# Nanobody mutations against a Listeria fleischmannii ArnR1-like protein

The target is an ArnR1-like winged helix-turn-helix domain-containing protein from Listeria fleischmannii.

Target sequence: MNETNKQCAYQLLMYLDKGSKITISNSKIPRVLNLYPYEAIKSILTTFVHYKFVLESFSTNEASTYYLTKRGNQLINKLNR

Starting nanobody, numbered sequentially along the chain: EVQLVESGGGLVQPGGSLRLSCAASGRNSSLFIIGWFRQAPGQEREFVALIIVVLGLKDYSDSAKGRFTISRDNAKNTVYLQMNSLKPEDTGVYFCAAYFVTPSGRQYWGQGTQVTVSS

Computed backbone of the complex, before any changes:
Amino acid sequence: MNETNKQCAYQLLMYLDKGSKITISNSKIPRVLNLYPYEAIKSILTTFVHYKFVLESFSTNEASTYYLTKRGNQLINKLNR
Amino acid sequence: EVQLVESGGGLVQPGGSLRLSCAASGRNSSLFIIGWFRQAPGQEREFVALIIVVLGLKDYSDSAKGRFTISRDNAKNTVYLQMNSLKPEDTGVYFCAAYFVTPSGRQYWGQGTQVTVSS
């Protein structure tokens, strides 16, 4: 469980590092993240909004888009790649 | 339910040091982030430091960088904030907060511990 959450968080950060944003809904999860539960991805993103690593924007049709901030980019640069 | 208890606050002279502790009780296998915030009288609560527990990633506010260190005791669900080179502007109530990977995504707060930096 803790290891699965670790892998989800890591893959989410790598996705944001590459594209600077993520758009996600219950029915559409990016392919690299689709083995993780939507609720886990959403919980992590909600936490990242709170700490200002990403900014949440509203999209039509239930999807939310999250943009990587400068703070978020600095956090990602600390990952051991 | 999760309960967070801060300790280690007190009165200290400028240039001094304090170590704050945040102990989390209860069952919390989904613990994701622990952070420290502080609030001076008449001010909004501001971010100080955090650790993304599952990744070991740490981040600090600009005012904390180079002076404060966040660390975790993996055996005890306890997070520490080592505060060095304290300044009067560091005075305030320090709160710890925890986030869990849950559908609610809720943040849990401790009651706070007072830090006073004064001559």

All structures and binding effects described here were predicted by computation, and none was measured.

Trial 1. L31T/F32V/L50E greatly reduced predicted binding, and the variant could not be placed reliably on the target. In the starting nanobody, F32 of CDR1 lay against target A9, I44, T47 and F48, L50 of CDR2 met target Y51 and F53, and L31 only grazed target N2. Shrinking the ring to valine and putting a charge beside the target's aromatics could each have been costly.

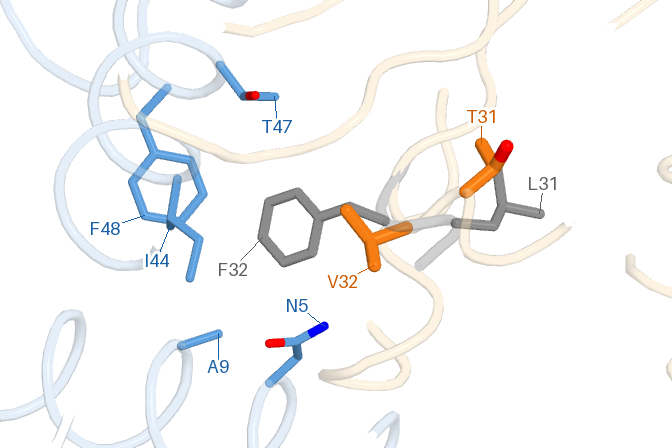
F32V and L31T overlaid on the earlier pose near target A9, I44, T47 and F48, with old side chains gray, new ones orange and target residues blue. Here and below, any dashes link polar atoms that lie close in one sampled model; a bond that most other predictions lack is treated as absent in the text.

Trial 2. V54L/L57V/V101I underperformed the starting design in silico by a wide margin, leaving no dependable pose. In CDR2, V54 had touched target K6 and L57 had rested on target L75, K78 and L79, while V101 of CDR3 sat against target N5, A40 and I44. All the mutations kept a hydrophobic side chain, so shape probably mattered at one or more of these sites.

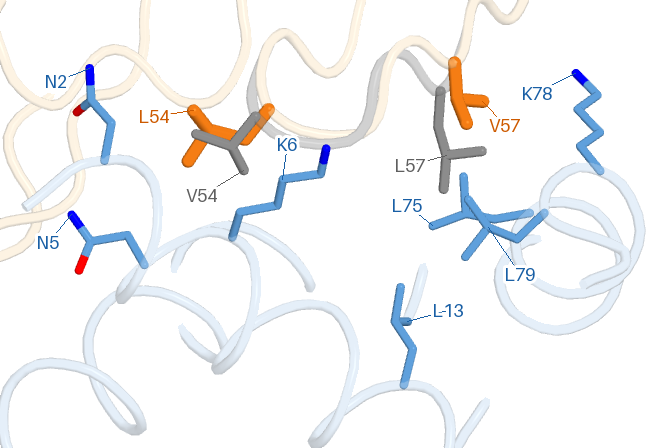
L57V and V54L with target N5, K6, L75, K78 and L79.

Trial 3. S30K/L57Y/D59R was predicted to destabilize the complex severely, and its binding mode was uncertain. The nanobody's D59 had formed salt bridges with target R71 and K78, so an arginine there would be expected to replace attraction with repulsion. Tyrosine may also have crowded the site of L57, whereas S30 had hardly reached target N5.

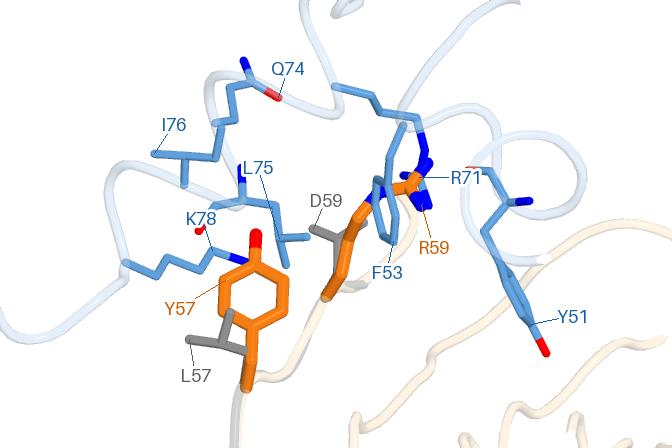
L57Y and D59R overlaid on the earlier pose near target R71, L75 and K78.

Trial 4. With Y99V/V101A/T102I, all in CDR3, predicted binding fell sharply and no credible pose emerged. Y99 had covered target T47, H50 and Y51 and hydrogen-bonded to H50, while T102 only brushed target S43. Shortening both Y99 and V101 may have left the loop too little surface against the target helix.

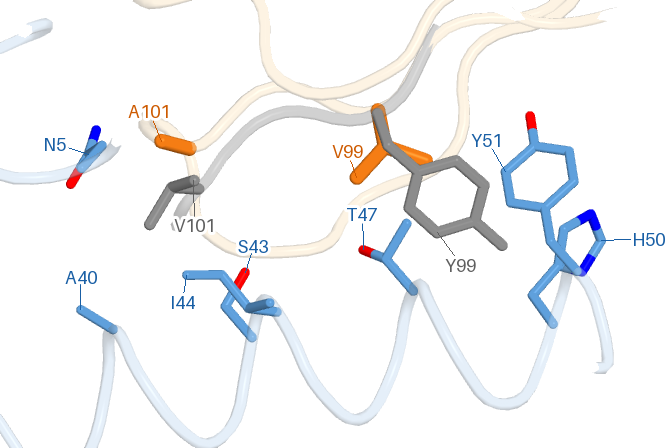
Y99V and V101A overlaid on the earlier pose near target A40, I44, T47, H50 and Y51.

Trial 5. V54I/Y99N/R106T greatly improved predicted binding and became the best design so far. The larger I54 reached target N5 as well as K6. N99 kept contact with target T47 but gave up the tyrosine's contacts with H50 and Y51, and position 106 had no persistent contact before or after. The backbone of V101 gained a hydrogen bond to target S43, while F32 lost target A9 and D59 lost target F53. A smaller polar residue at 99 may have let CDR3 settle better, but the contacts only partly explain the gain, and no single mutation can be credited.

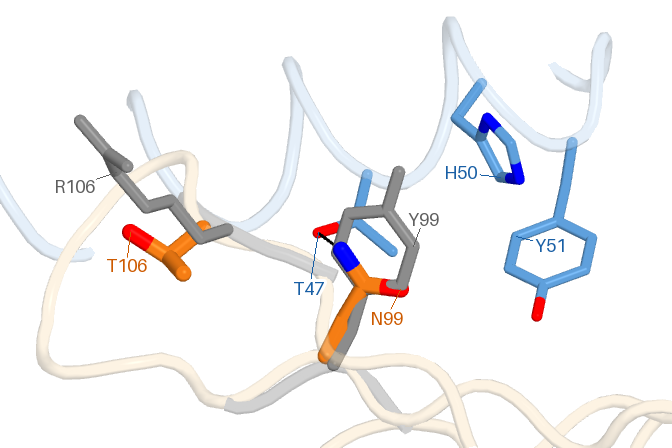
Y99N and R106T with target T47, H50 and Y51.

Trial 6. V101A/G105P strongly reduced predicted binding relative to the new best design. A101 still touched target N5 but lost A40, I44 and the backbone hydrogen bond to S43. Neighboring F100 lost its bond to S43 too, and new contacts between N99 and target Y51 evidently did not compensate. P105, like the glycine, only skimmed the target. The lost hydrophobic contact is a likely cause, although proline could also have constrained the loop.

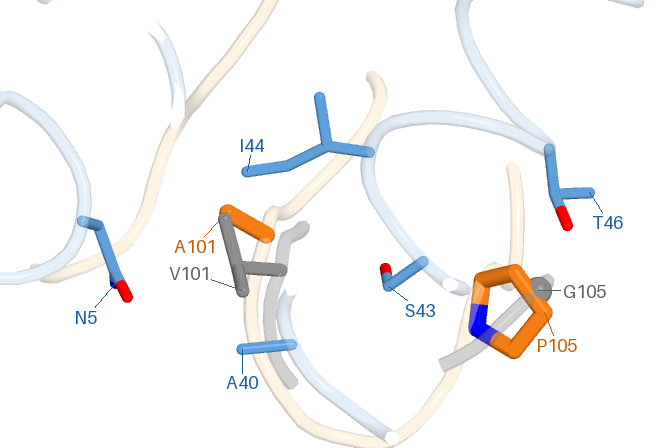
V101A and G105P with target N5, A40, S43 and I44.

Trial 7. L57T/K58T left predicted binding essentially unchanged and was not kept. T57 still met target L75, K78 and L79, and nearby L55 shifted from target Y10 to L79. The hydrogen bond from position 58 to target K78 survived, as might be expected of one made by the backbone.

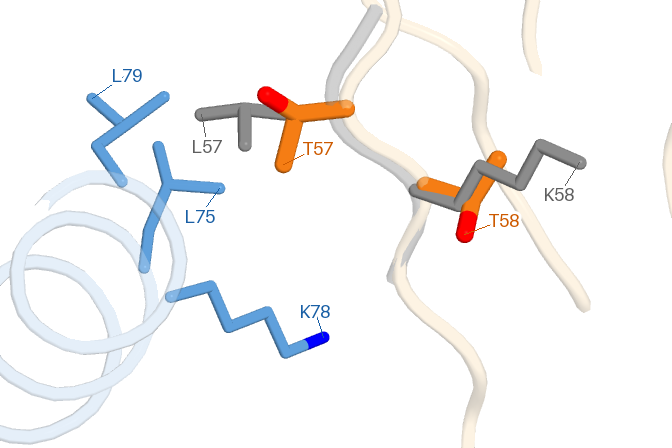
L57T and K58T with target L75, K78 and L79.

Trial 8. L57T/K58T/Q107R performed about as well in silico as the best design so far, which stayed in place. R107 in CDR3 reproduced the glutamine's contact and hydrogen bond with target H50, suggesting that either long polar side chain could serve. T58 again held the backbone bond to target K78, while T57 lost target L79 and L55 lost target Y10 at no apparent cost.

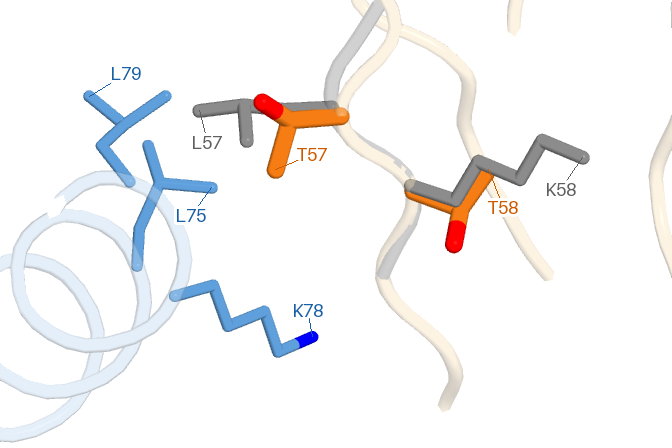
L57T and K58T beside target L75, K78 and L79.

Trial 9. L57V/K58T/G105K made no clear difference to predicted binding and was set aside. V57 touched only target K78, T58 kept its backbone bond, and K105 found no lasting partner. L55 moved from target Y10 to L79, F32 regained target A9, and T102 replaced V101 in bonding to target S43. Valine was thus tolerated at 57 here, which casts suspicion on V54L or V101I in trial 2, though the background differed.

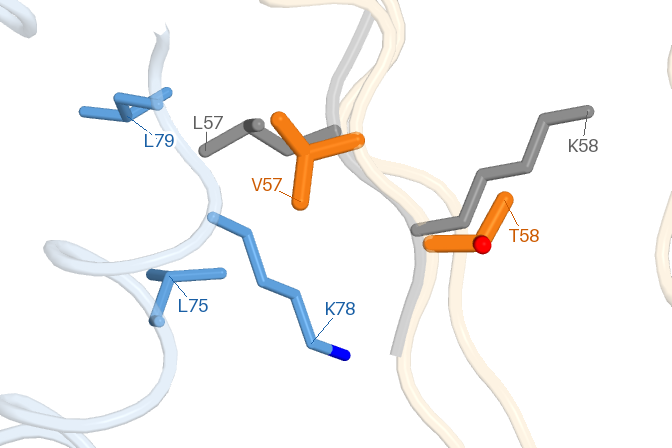
L57V and K58T with target L75, K78 and L79.

Trial 10. F32M/L57I underperformed the best design so far in silico. M32 retained target I44 and T47 but lost F48, whereas I57 preserved the leucine's contacts. Elsewhere, I52 gained target F53, L55 gained target L79, and I54 exchanged target N5 for A9. Since position 57 had accepted other branched residues, losing the aromatic ring at 32 seems the likelier cause.

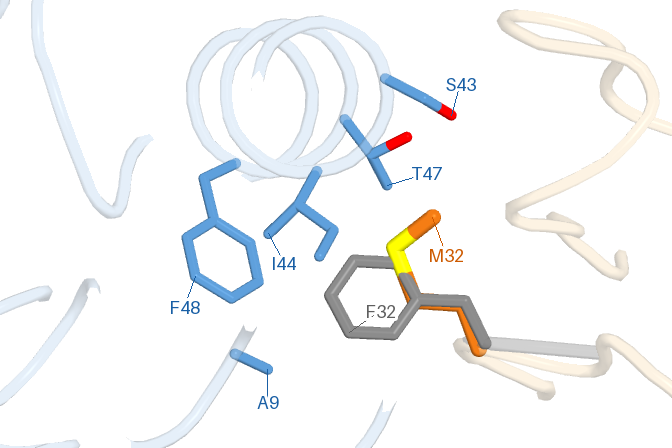
F32M with target A9, I44, T47 and F48.

Trial 11. I33A/Q107R was predicted to stabilize the complex and was carried forward as the best design so far. In CDR1, I33 had pressed against target T47 and Y51, whereas A33 only grazed T47. R107 stayed against target H50 without the glutamine's hydrogen bond, and N99 now bonded to H50. F32 recovered target A9, and L55 lost target Y10. Q107R had brought no evident gain in trial 8, so trimming position 33 may have helped its neighbors seat, but I33A was not tried alone.

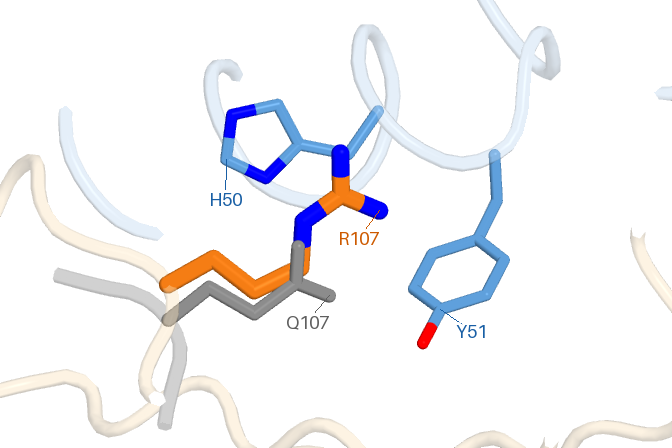
Q107R with target H50 and Y51.

Trial 12. Predicted binding was reduced by G56D/L57T/T102S. D56 made no stable contact, T57 kept target L79 but lost L75 and K78, and S102 added a backbone hydrogen bond to target S43. L55 moved from target A9 to Y10 and N99 lost its bond to target T47, although F37 and I52 picked up target H50 and F53, respectively. L57T had been tolerated earlier, so replacing the flexible glycine next to it may have disturbed CDR2.

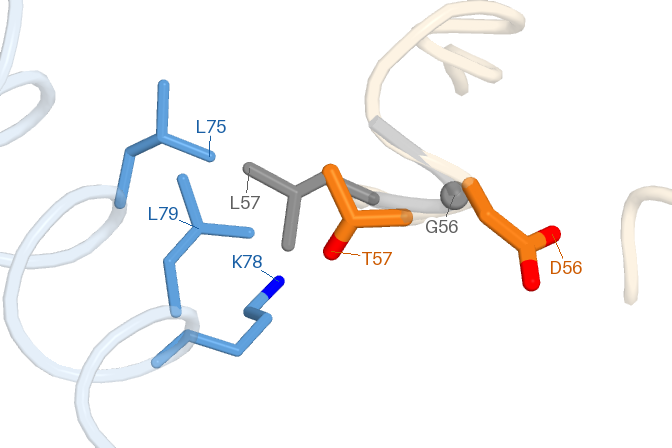
L57T and G56D with target L75, K78 and L79.

Trial 13. V53I/K58T left predicted binding about where it was, and the best design so far stood. Neither valine nor isoleucine at CDR2 position 53 engaged the target consistently, and T58 preserved the backbone bond to target K78. Neither side chain appeared to contribute much.

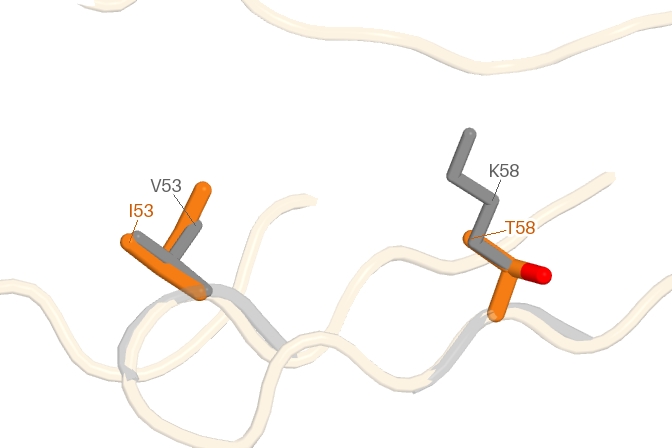
K58T and V53I, with no target residue close enough to be drawn.

Trial 14. G35Y/I54Q/V101N was predicted to destabilize the complex markedly, with no trustworthy pose. The backbone of G35 in CDR1 had hydrogen-bonded to target Y51, an approach that a bulky tyrosine might obstruct. The other mutations put polar amides where I54 had met target N5 and K6 and where V101 had met target N5, A40 and I44. Their separate effects could not be resolved.

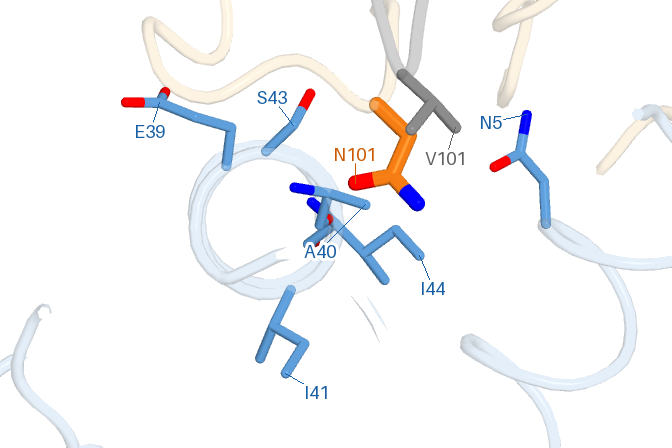
V101N overlaid on the earlier pose near target N5, A40, S43 and I44.

Trial 15. F32H/R107H fell far below the best design so far in predicted binding. H32 held on to target I44 and T47 but lost A9 and F48. H107 still lay against target H50, though N99 lost its hydrogen bond to that residue, while I54 gained target A9 and L55 gained target Y10. Histidine is smaller and more polar than phenylalanine and probably suited this hydrophobic site poorly, in keeping with trials 1 and 10.

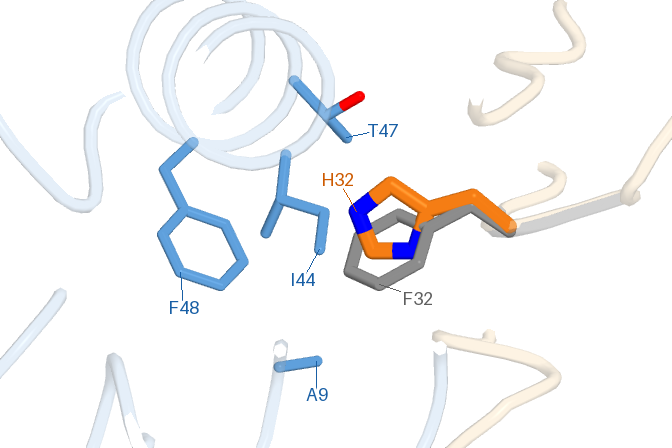
F32H with target A9, I44, T47 and F48.

Trial 16. With I34V/N99H, predicted binding was roughly unchanged, and the mutations were not adopted. H99 spread across target T47, H50 and Y51 and hydrogen-bonded to Y51, replacing the asparagine's bonds to T47 and H50. V34 lost the isoleucine's marginal contact with target Y51, and G35 lost its backbone bond there. R107 gained a bond to target H50, and L55 regained target Y10. These exchanges appeared to balance.

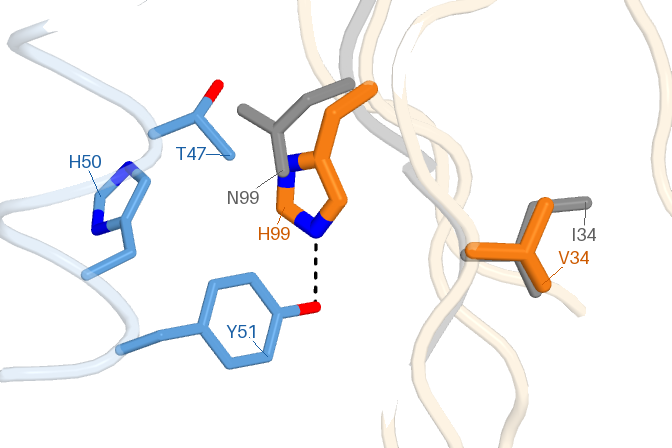
N99H and I34V with target T47, H50 and Y51.

The best design overall came from trial 11 and carried I33A/V54I/Y99N/Q107R/R106T. It far outperformed the starting nanobody in silico, and its interface was modelled with confidence.

Final sequence: EVQLVESGGGLVQPGGSLRLSCAASGRNSSLFAIGWFRQAPGQEREFVALIIVILGLKDYSDSAKGRFTISRDNAKNTVYLQMNSLKPEDTGVYFCAANFVTPSGTRYWGQGTQVTVSS

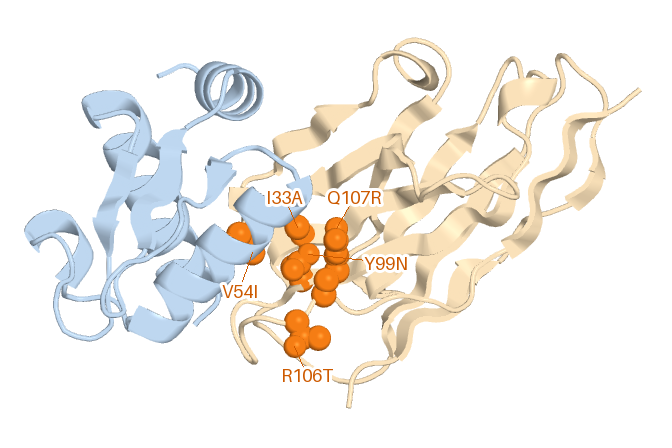
The whole final complex, with the target pale blue, the nanobody pale orange and side chains that differ from the start as orange spheres.

Against this target, the predictions favor hydrophobic side chains of the right shape on its helices. The clearest cases are phenylalanine at nanobody position 32, against target A9, I44, T47 and F48, and valine at 101, against target N5, A40 and I44. Every variant that replaced either underperformed in silico, though always alongside other mutations. Nanobody F37, F47 and L50 surround target Y51, I54 meets target N5 and K6, and I52 and L57 cover target L75.

For the polar contacts, the predictions favor keeping acidic D59 opposite target R71 and K78, with asparagine or histidine at 99 near target T47 and H50 and arginine or glutamine at 107 beside target H50. Alanine at 33 suited the best design, position 58 accepted threonine because its backbone did the bonding, and 57 tolerated smaller branched residues in some combinations. Changes to avoid, judging from the combinations that fared poorly, include a charge at 50, a positive charge at 59, large rings at 35 or 57, and smaller or more polar residues at 32 and 101.